The chemical problem at this site on the Pseudomonas plasmid partitioning protein ParA is how to cover a surface of strands and loops where nonpolar side chains lie among glycines, small polar residues and a glutamate. The binder was a 123-residue nanobody, and each variant was made from, and compared with, the current lead. Nothing was measured: the structures were computed, and each mutation's effect was inferred from the predicted interface.

Target: MDTFLLSGGNVLVRLEPSAGTIFNRNIFAVSMAGEVLWQIDESSHGTQADKPFMSLYRDENDQVVVGCWNGVTYAVDVENGKIRVIQFDR

Starting nanobody: QVQLQESGGGLVQAGGSLRLSCTTSGRTSSIPALSWFRQAPGEEREFVGAIYWSSGSTDYADSVKGRFTISRDNAKNTFYLQMNSLKTEDTAVYYCAALSLPDPGRTPFEGYWGQGTQVTVSS

The two are predicted to dock like this:
């Protein structure tokens, strides 16, 4: 489980799926009151059924970033959970 | 499942300091962050600052940066808000809040709040 703060006390959370569970949209923005503000978009390589996001962090440019099993890195729009590719595995 | 209890509020002169405490109990292992909020009469609840459980990283509202500091004592399950250089506009009821995560793969997140502690800053 990875977490870090957004502004205003909201939290980004990456949940690890239970063994045997398919849960690819495993990142949420949540208010301190427990309200889900948004859930992350599914990755653009949706040809594979069990591919949750494996990491969640801020990069050196303070972008919120998620990683996939295949080395693709996405930037996350913290206002809505939309993703865009920023790096392929080299 | 998580209980929060604030303490340490009171009357203090402008320019002074005060330290609030938030004691946590219950299922605390699933709390990713603890936040402080405040609410003055007739106003909306305002974010003050927060601390991440795992990293200890902190974030603060611009109105309190440089004056307020959040810290924790894991041995006592207690979080602190150290308030320095207090101003009359800091007068409010201060709340701690925690987000409790459910078991992995479940979505109902639970928000928990204390009952608040009054801070009054006089000139």
């Amino acid at each position: 489980m990875d977490t870090f703060l957004l502004s205003g006390g909201n939290v980004l959370v990456r949940l690890e799926p239970s063994a045997g569970t398919i849960f690819n949209r495993n990142i949420f923005a949540v208010s301190m009151a427990g309200e889900v503000l948004w859930q992350i978009d599914e990755s653009s390589h949706g040809t594979q059924a069990d591919k949750p996001f494996m990491s969640l962090y801020r990069d050196e440019n303070d972008q919120v970033v998620v990683g996939c099993w295949n080395g693709v890195t996405y930037a996350v729009d913290v206002e809505n959970g939309k993703i865009r590719v920023i790096q392929f595995d080299r | 499942q998580v209980q929060l209890q604030e303490s340490g509020g009171g009357l203090v002169q402008a320019g002074g300091s005060l330290r609030l405490s938030c004691t946590t109990s219950g299922r605390t292992s699933s709390i990713p962050a603890l936040s402080w909020f405040r609410q003055a009469p007739g106003e909306e609840r305002e974010f003050v600052g927060a601390i991440y459980w795992s990293s200890g990283s902190t974030d603060y509202a611009d109105s309190v940066k440089g004056r307020f500091t959040i810290s924790r004592d894991n041995a006592k399950n207690t979080f602190y808000l150290q308030m320095n250089s207090l101003k009359t506009e800091d007068t409010a009821v201060y709340y701690c809040a925690a987000l409790s995560l459910p078991d992995p793969g479940r979505t109902p997140f639970e928000g928990y709040w204390g009952q608040g502690t009054q801070v009054t800053v006089s000139s």

Numbering is sequential along each chain rather than by an antibody scheme, and all mutations were in the binder.

## T to V at position 107

In CDR3, T107 rested against target F28. With valine there, predicted binding was about on par with the starting design, which remained the lead. V107 had no consistent target contact, suggesting that the F28 contact contributed little.

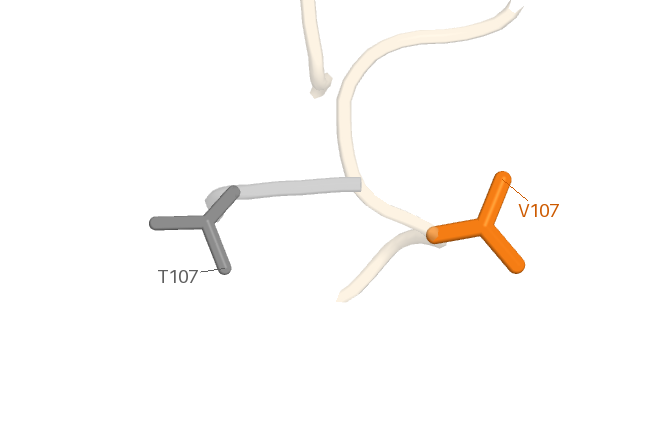
T to V at position 107, with the old binder laid onto the new pose, the old side chain gray and the new orange; target residues, blue in other close-ups, are too distant to be drawn. These views use one predicted model apiece and draw its polar contacts as dashes; a bond that most other predictions lack is treated as absent in the text.

## Y to L at position 52

Y52 in CDR2 lay against target F4 and L5 and hydrogen-bonded to the L5 backbone. Modelled binding moved upward with leucine, and this variant became the current lead. L52 contacted target T3 and L5 without the hydrogen bond, so a smaller aliphatic group may have fitted this strand better than the ring.

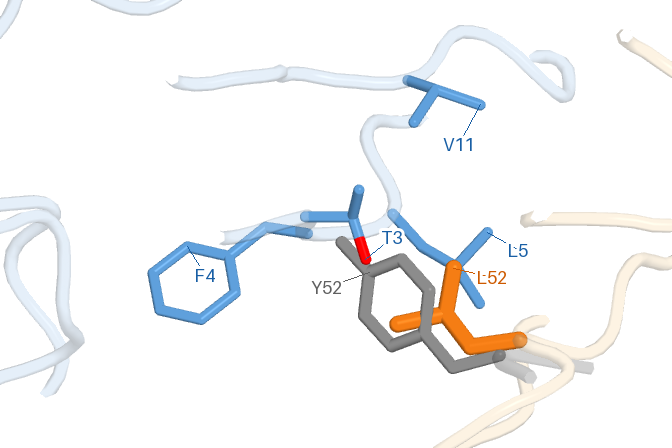
Y to L at position 52, beside target T3, F4, L5 and V11.

## G to R at position 105

G105 in CDR3 had no regular partner on the target. With arginine, the predicted interface was plausibly more stable, and the mutation was carried forward alongside L52. R105 lay against target E16, where added contact and opposite charges probably helped.

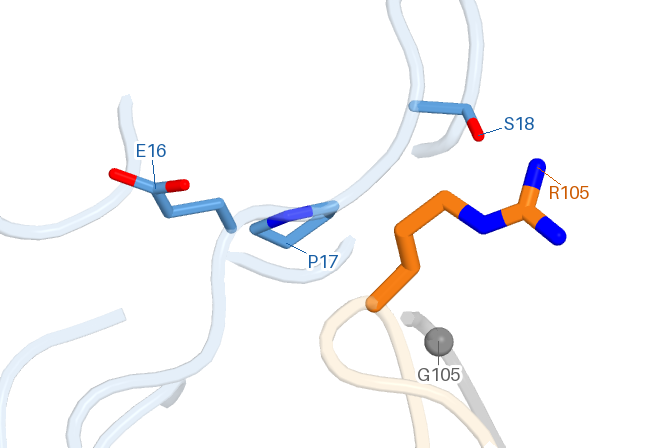
G to R at position 105, with target E16, P17 and S18.

## L to E at position 52

In the current lead, L52 covered target T3, F4 and L5. For the glutamate variant, predicted affinity fell sharply. E52 still touched T3 and L5 and hydrogen-bonded to T3, while binder P32 gained contact with T3. These gains presumably could not repay the cost of partly burying a charge.

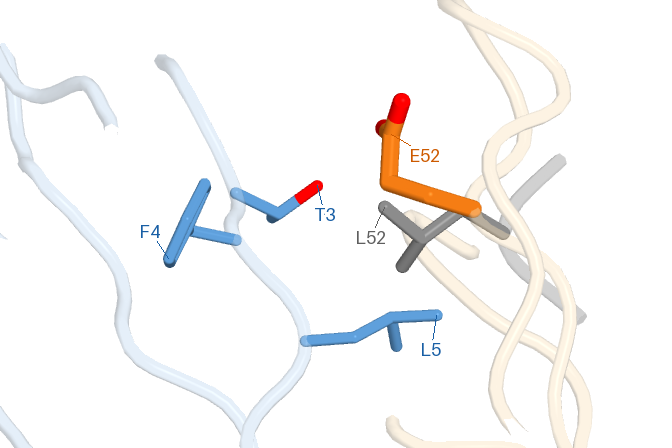
L to E at position 52, with target T3, F4 and L5.

## F to Y at position 109

F109 in CDR3 sat among target V13, L15, F28, V30, G34 and V36. Introducing tyrosine greatly decreased predicted affinity. The variant could not be placed reliably, so its contacts offered no explanation, though a hydroxyl would likely be costly in such a nonpolar pocket.

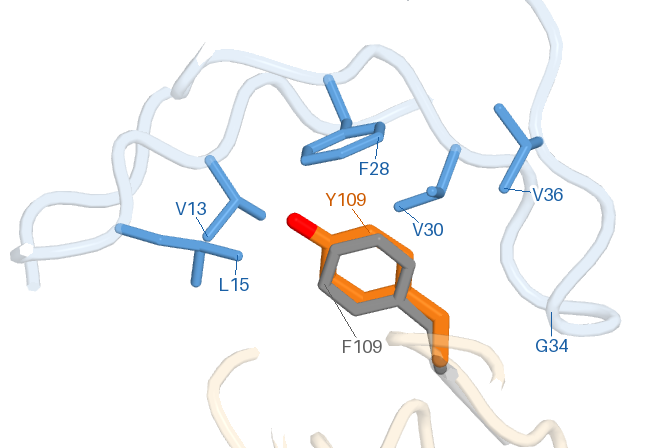
F to Y at position 109, with target V13, L15, F28, V30, G34 and V36.

## P to I at position 32

P32 in CDR1 only grazed target M1 and T3. The isoleucine variant showed a gain in predicted binding and became the current lead, retaining L52 and R105. I32 merely brushed target M1 and V13, and a backbone hydrogen bond between binder G111 and target A33 disappeared. The contacts did not explain the gain.

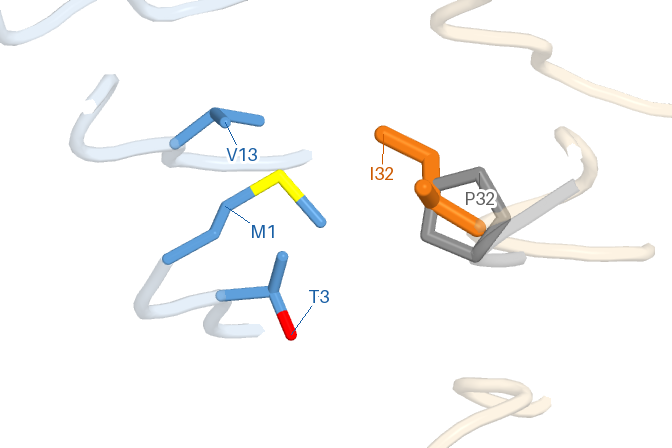
P to I at position 32, near target M1, T3 and V13.

## S to E at position 57

S57 in CDR2 lightly touched target L5. With glutamate, modelled binding moved neither clearly up nor down, so serine stayed. E57 made fuller contact with L5, perhaps while keeping its charge in water.

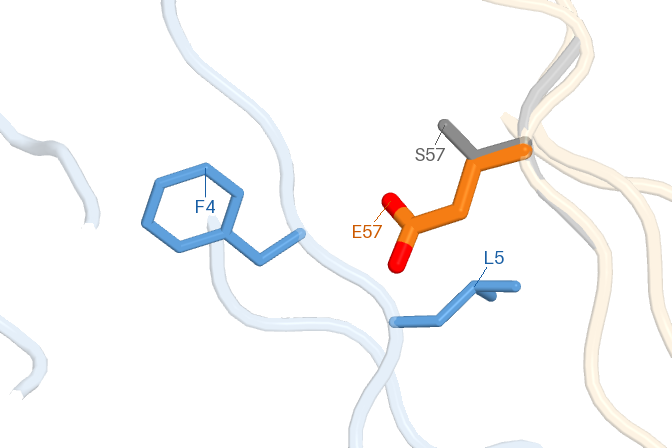
S to E at position 57, near target F4 and L5.

## A to Y at position 98

A98 in CDR3 had marginal contact with target M32. After mutation to tyrosine, the modelled interface was plausibly less stable. Y98 still only skimmed M32, while binder I32 gained contact with target V13 and binder L101 lost target M1. The ring may have shifted the loops without adding useful packing of its own.

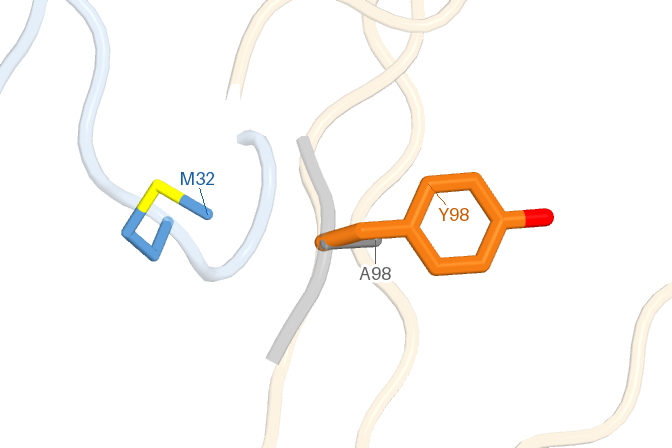
A to Y at position 98, beside target M32.

## L to I at position 52

Isoleucine replaced the leucine lying on target T3, F4 and L5. Predicted affinity stayed about level, and leucine was kept. I52 reached the same three residues, suggesting that the branch point mattered little.

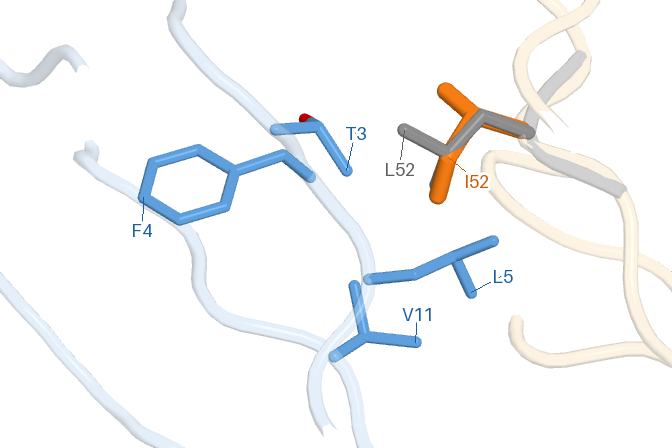
L to I at position 52, with target T3, F4, L5 and V11.

## F to W at position 109

In the current lead, F109 contacted target V13, F28, V30, G34 and V36. Introducing tryptophan decreased computed affinity by a large margin. W109 kept all but V36, and binder D59 gained target L5. However, binder L101 lost target L15, and both P104's backbone hydrogen bond and R105's contact with target E16 vanished. The larger ring probably displaced much of CDR3.

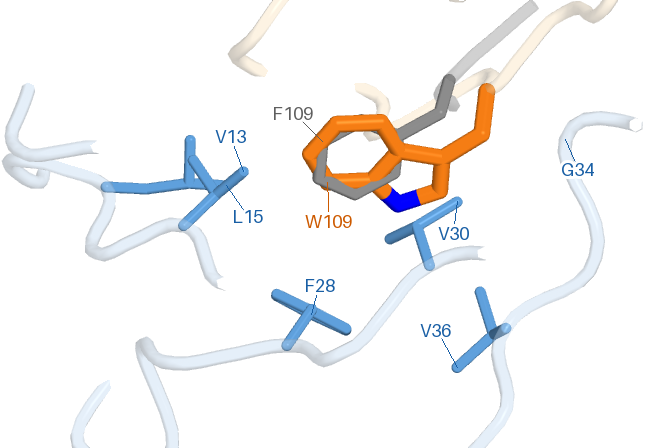
F to W at position 109, among target V13, L15, F28, V30, G34 and V36.

## T to E at position 107

Glutamate replaced the threonine next to target F28. The predicted result for binding was near parity, leaving the current lead in place. E107 kept the F28 contact, although binder L101 lost target M1. This position may have been exposed enough to tolerate a charge.

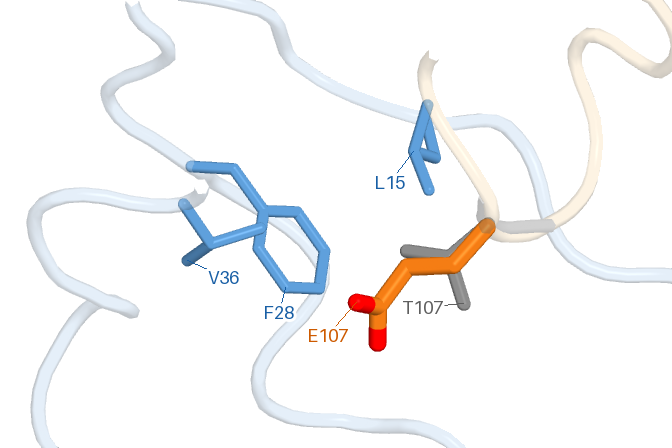
T to E at position 107, with target L15, F28 and V36.

## G to Y at position 111

G111 in CDR3 skimmed the target loop of M32, A33 and G34. With tyrosine, modelled binding moved downward. Y111 pressed against all three and hydrogen-bonded to the M32 backbone. Binder D59 also gained a hydrogen bond to the target G8 backbone, and binder P104 reached target M1. Yet binder F109 lost target G34, hinting that the added bulk disturbed its seating.

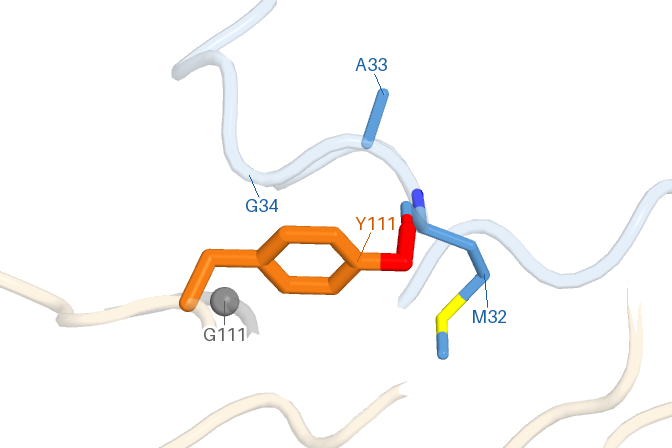
G to Y at position 111, beside target M32, A33 and G34.

## R to L at position 105

R105 rested on target E16. With leucine instead, the predicted interface was plausibly less stable. L105 only brushed target E16 and S18, binder P104 lost its backbone hydrogen bond to E16, and binder L101 lost target L15. Arginine's reach and charge may have held this stretch of CDR3 in place.

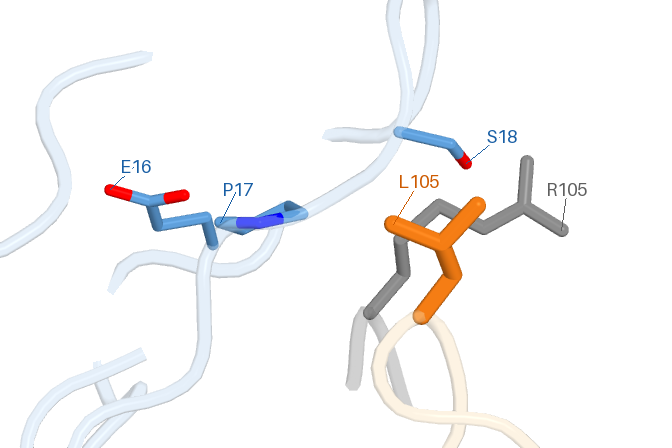
R to L at position 105, with target E16, P17 and S18.

## D to N at position 59

D59 in CDR2 was loosely in touch with target L5, L6 and S7. Introducing asparagine left predicted affinity essentially unchanged, and it was not adopted. N59 contacted L5 and hydrogen-bonded to the L6 backbone, possibly just replacing a bond to water.

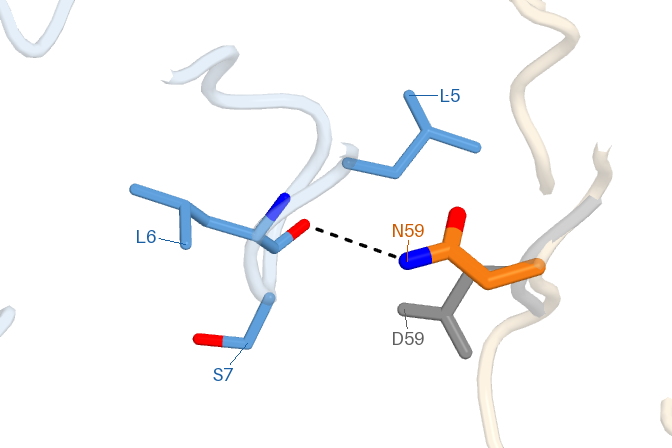
D to N at position 59, near target L5, L6 and S7.

## D to M at position 59

Methionine replaced the same aspartate at the fringe of target L5, L6 and S7. Predicted binding roughly matched the current lead, which was retained. M59 settled against all three residues, so extra packing here apparently offered little.

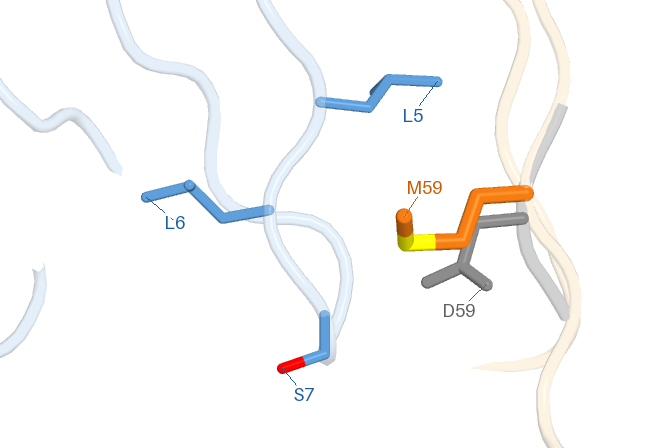
D to M at position 59, near target L5, L6 and S7.

## T to P at position 107

Proline took the place of the threonine touching target F28. Modelled binding showed no clear movement, and threonine stayed. P107 contacted target F23 and F28, and binder D59 gained target L5. As with valine and glutamate, the side chain here seemed to matter little.

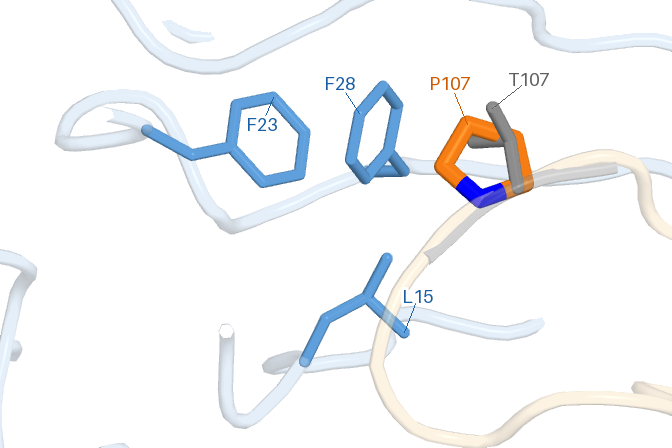
T to P at position 107, with target L15, F23 and F28.

## G to L at position 111

G111 lay just within reach of target M32, A33 and G34. With leucine, the computed interface was plausibly less stable. L111 contacted A33 and G34, binder A50 gained target M32, and binder D59 gained target L5 and S7. Meanwhile, binder L99 lost M32 and binder F109 again lost G34. Like tyrosine, leucine probably crowded out more valuable contacts.

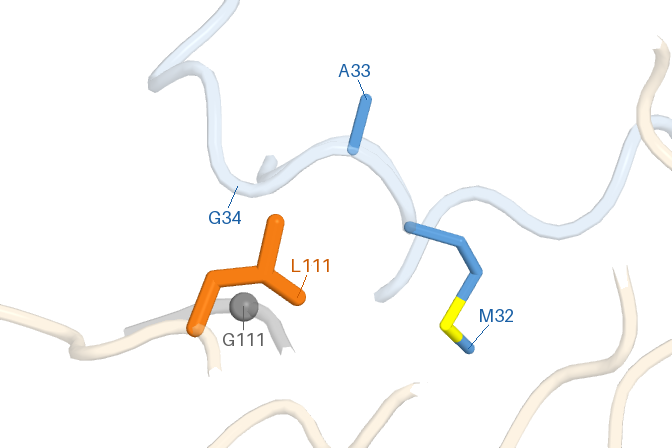
G to L at position 111, beside target M32, A33 and G34.

## L to M at position 52

L52 spanned target T3, F4 and L5. For the methionine variant, predicted affinity stayed roughly level, so the current lead stood. M52 kept those contacts and added target V11, a gain perhaps offset by the cost of ordering a flexible side chain.

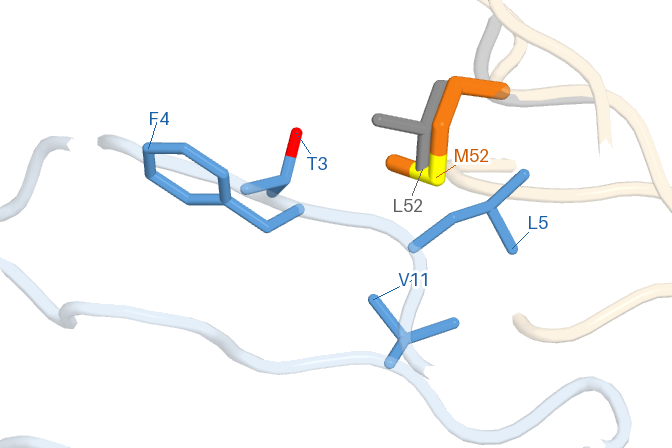
L to M at position 52, with target T3, F4, L5 and V11.

## L to V at position 52

Valine shortened the side chain facing target T3, F4 and L5. Introducing it left expected affinity about unchanged, and leucine remained. V52 held T3 and L5 but not F4, while binder I32 and D59 gained target V13 and L5, respectively. A small aliphatic group evidently could suffice.

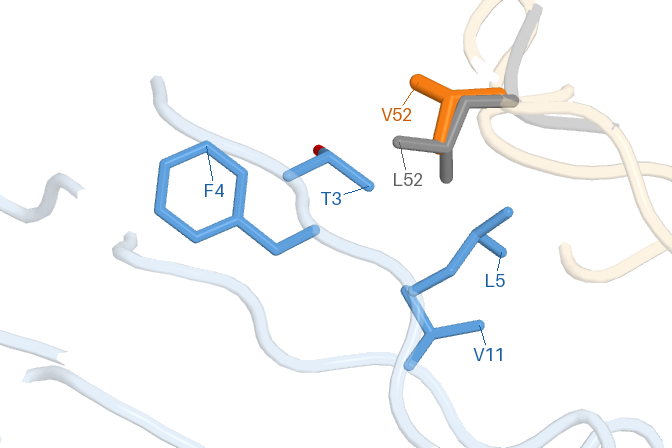
L to V at position 52, with target T3, F4, L5 and V11.

## What the target wants from a binder

The best design combined Y to L at position 52, G to R at position 105 and P to I at position 32. Its predicted binding was far better than that of the start, and its interface was modelled with moderate confidence.

Final nanobody: QVQLQESGGGLVQAGGSLRLSCTTSGRTSSIIALSWFRQAPGEEREFVGAILWSSGSTDYADSVKGRFTISRDNAKNTFYLQMNSLKTEDTAVYYCAALSLPDPRRTPFEGYWGQGTQVTVSS

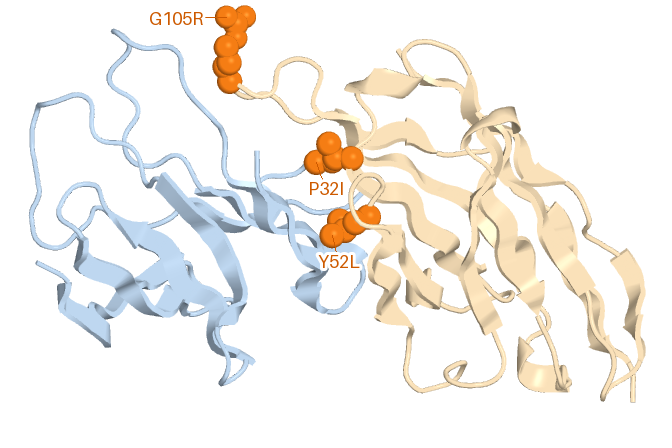
The final complex, with the target pale blue, the binder pale orange and side chains that differ from the start as orange spheres.

The predictions favored a mostly nonpolar interface, with binder F109 seated among target V13, F28, V30, G34 and V36. Position 52 did best with a nonpolar, nonaromatic side chain against target T3 to L5, and L, I, M and V were comparable. Arginine was favored at 105, meeting target E16 beside the backbone hydrogen bond from binder P104. Isoleucine was preferred to proline at 32, for unclear reasons.

Other contacts in the model were never tested by mutation. Binder A33, S35, F37, A97 and L99 surrounded target M32, binder F47 covered target G8 and G9, and binder L101 reached target M1 and L15.

The predictions argued against a hydroxyl or larger ring at binder position 109, a negative charge at 52, leucine at 105, and bulky residues at 98 or 111. Positions 57, 59 and 107 tolerated the mutations tried without benefiting, so added contact alone was a poor guide to predicted binding.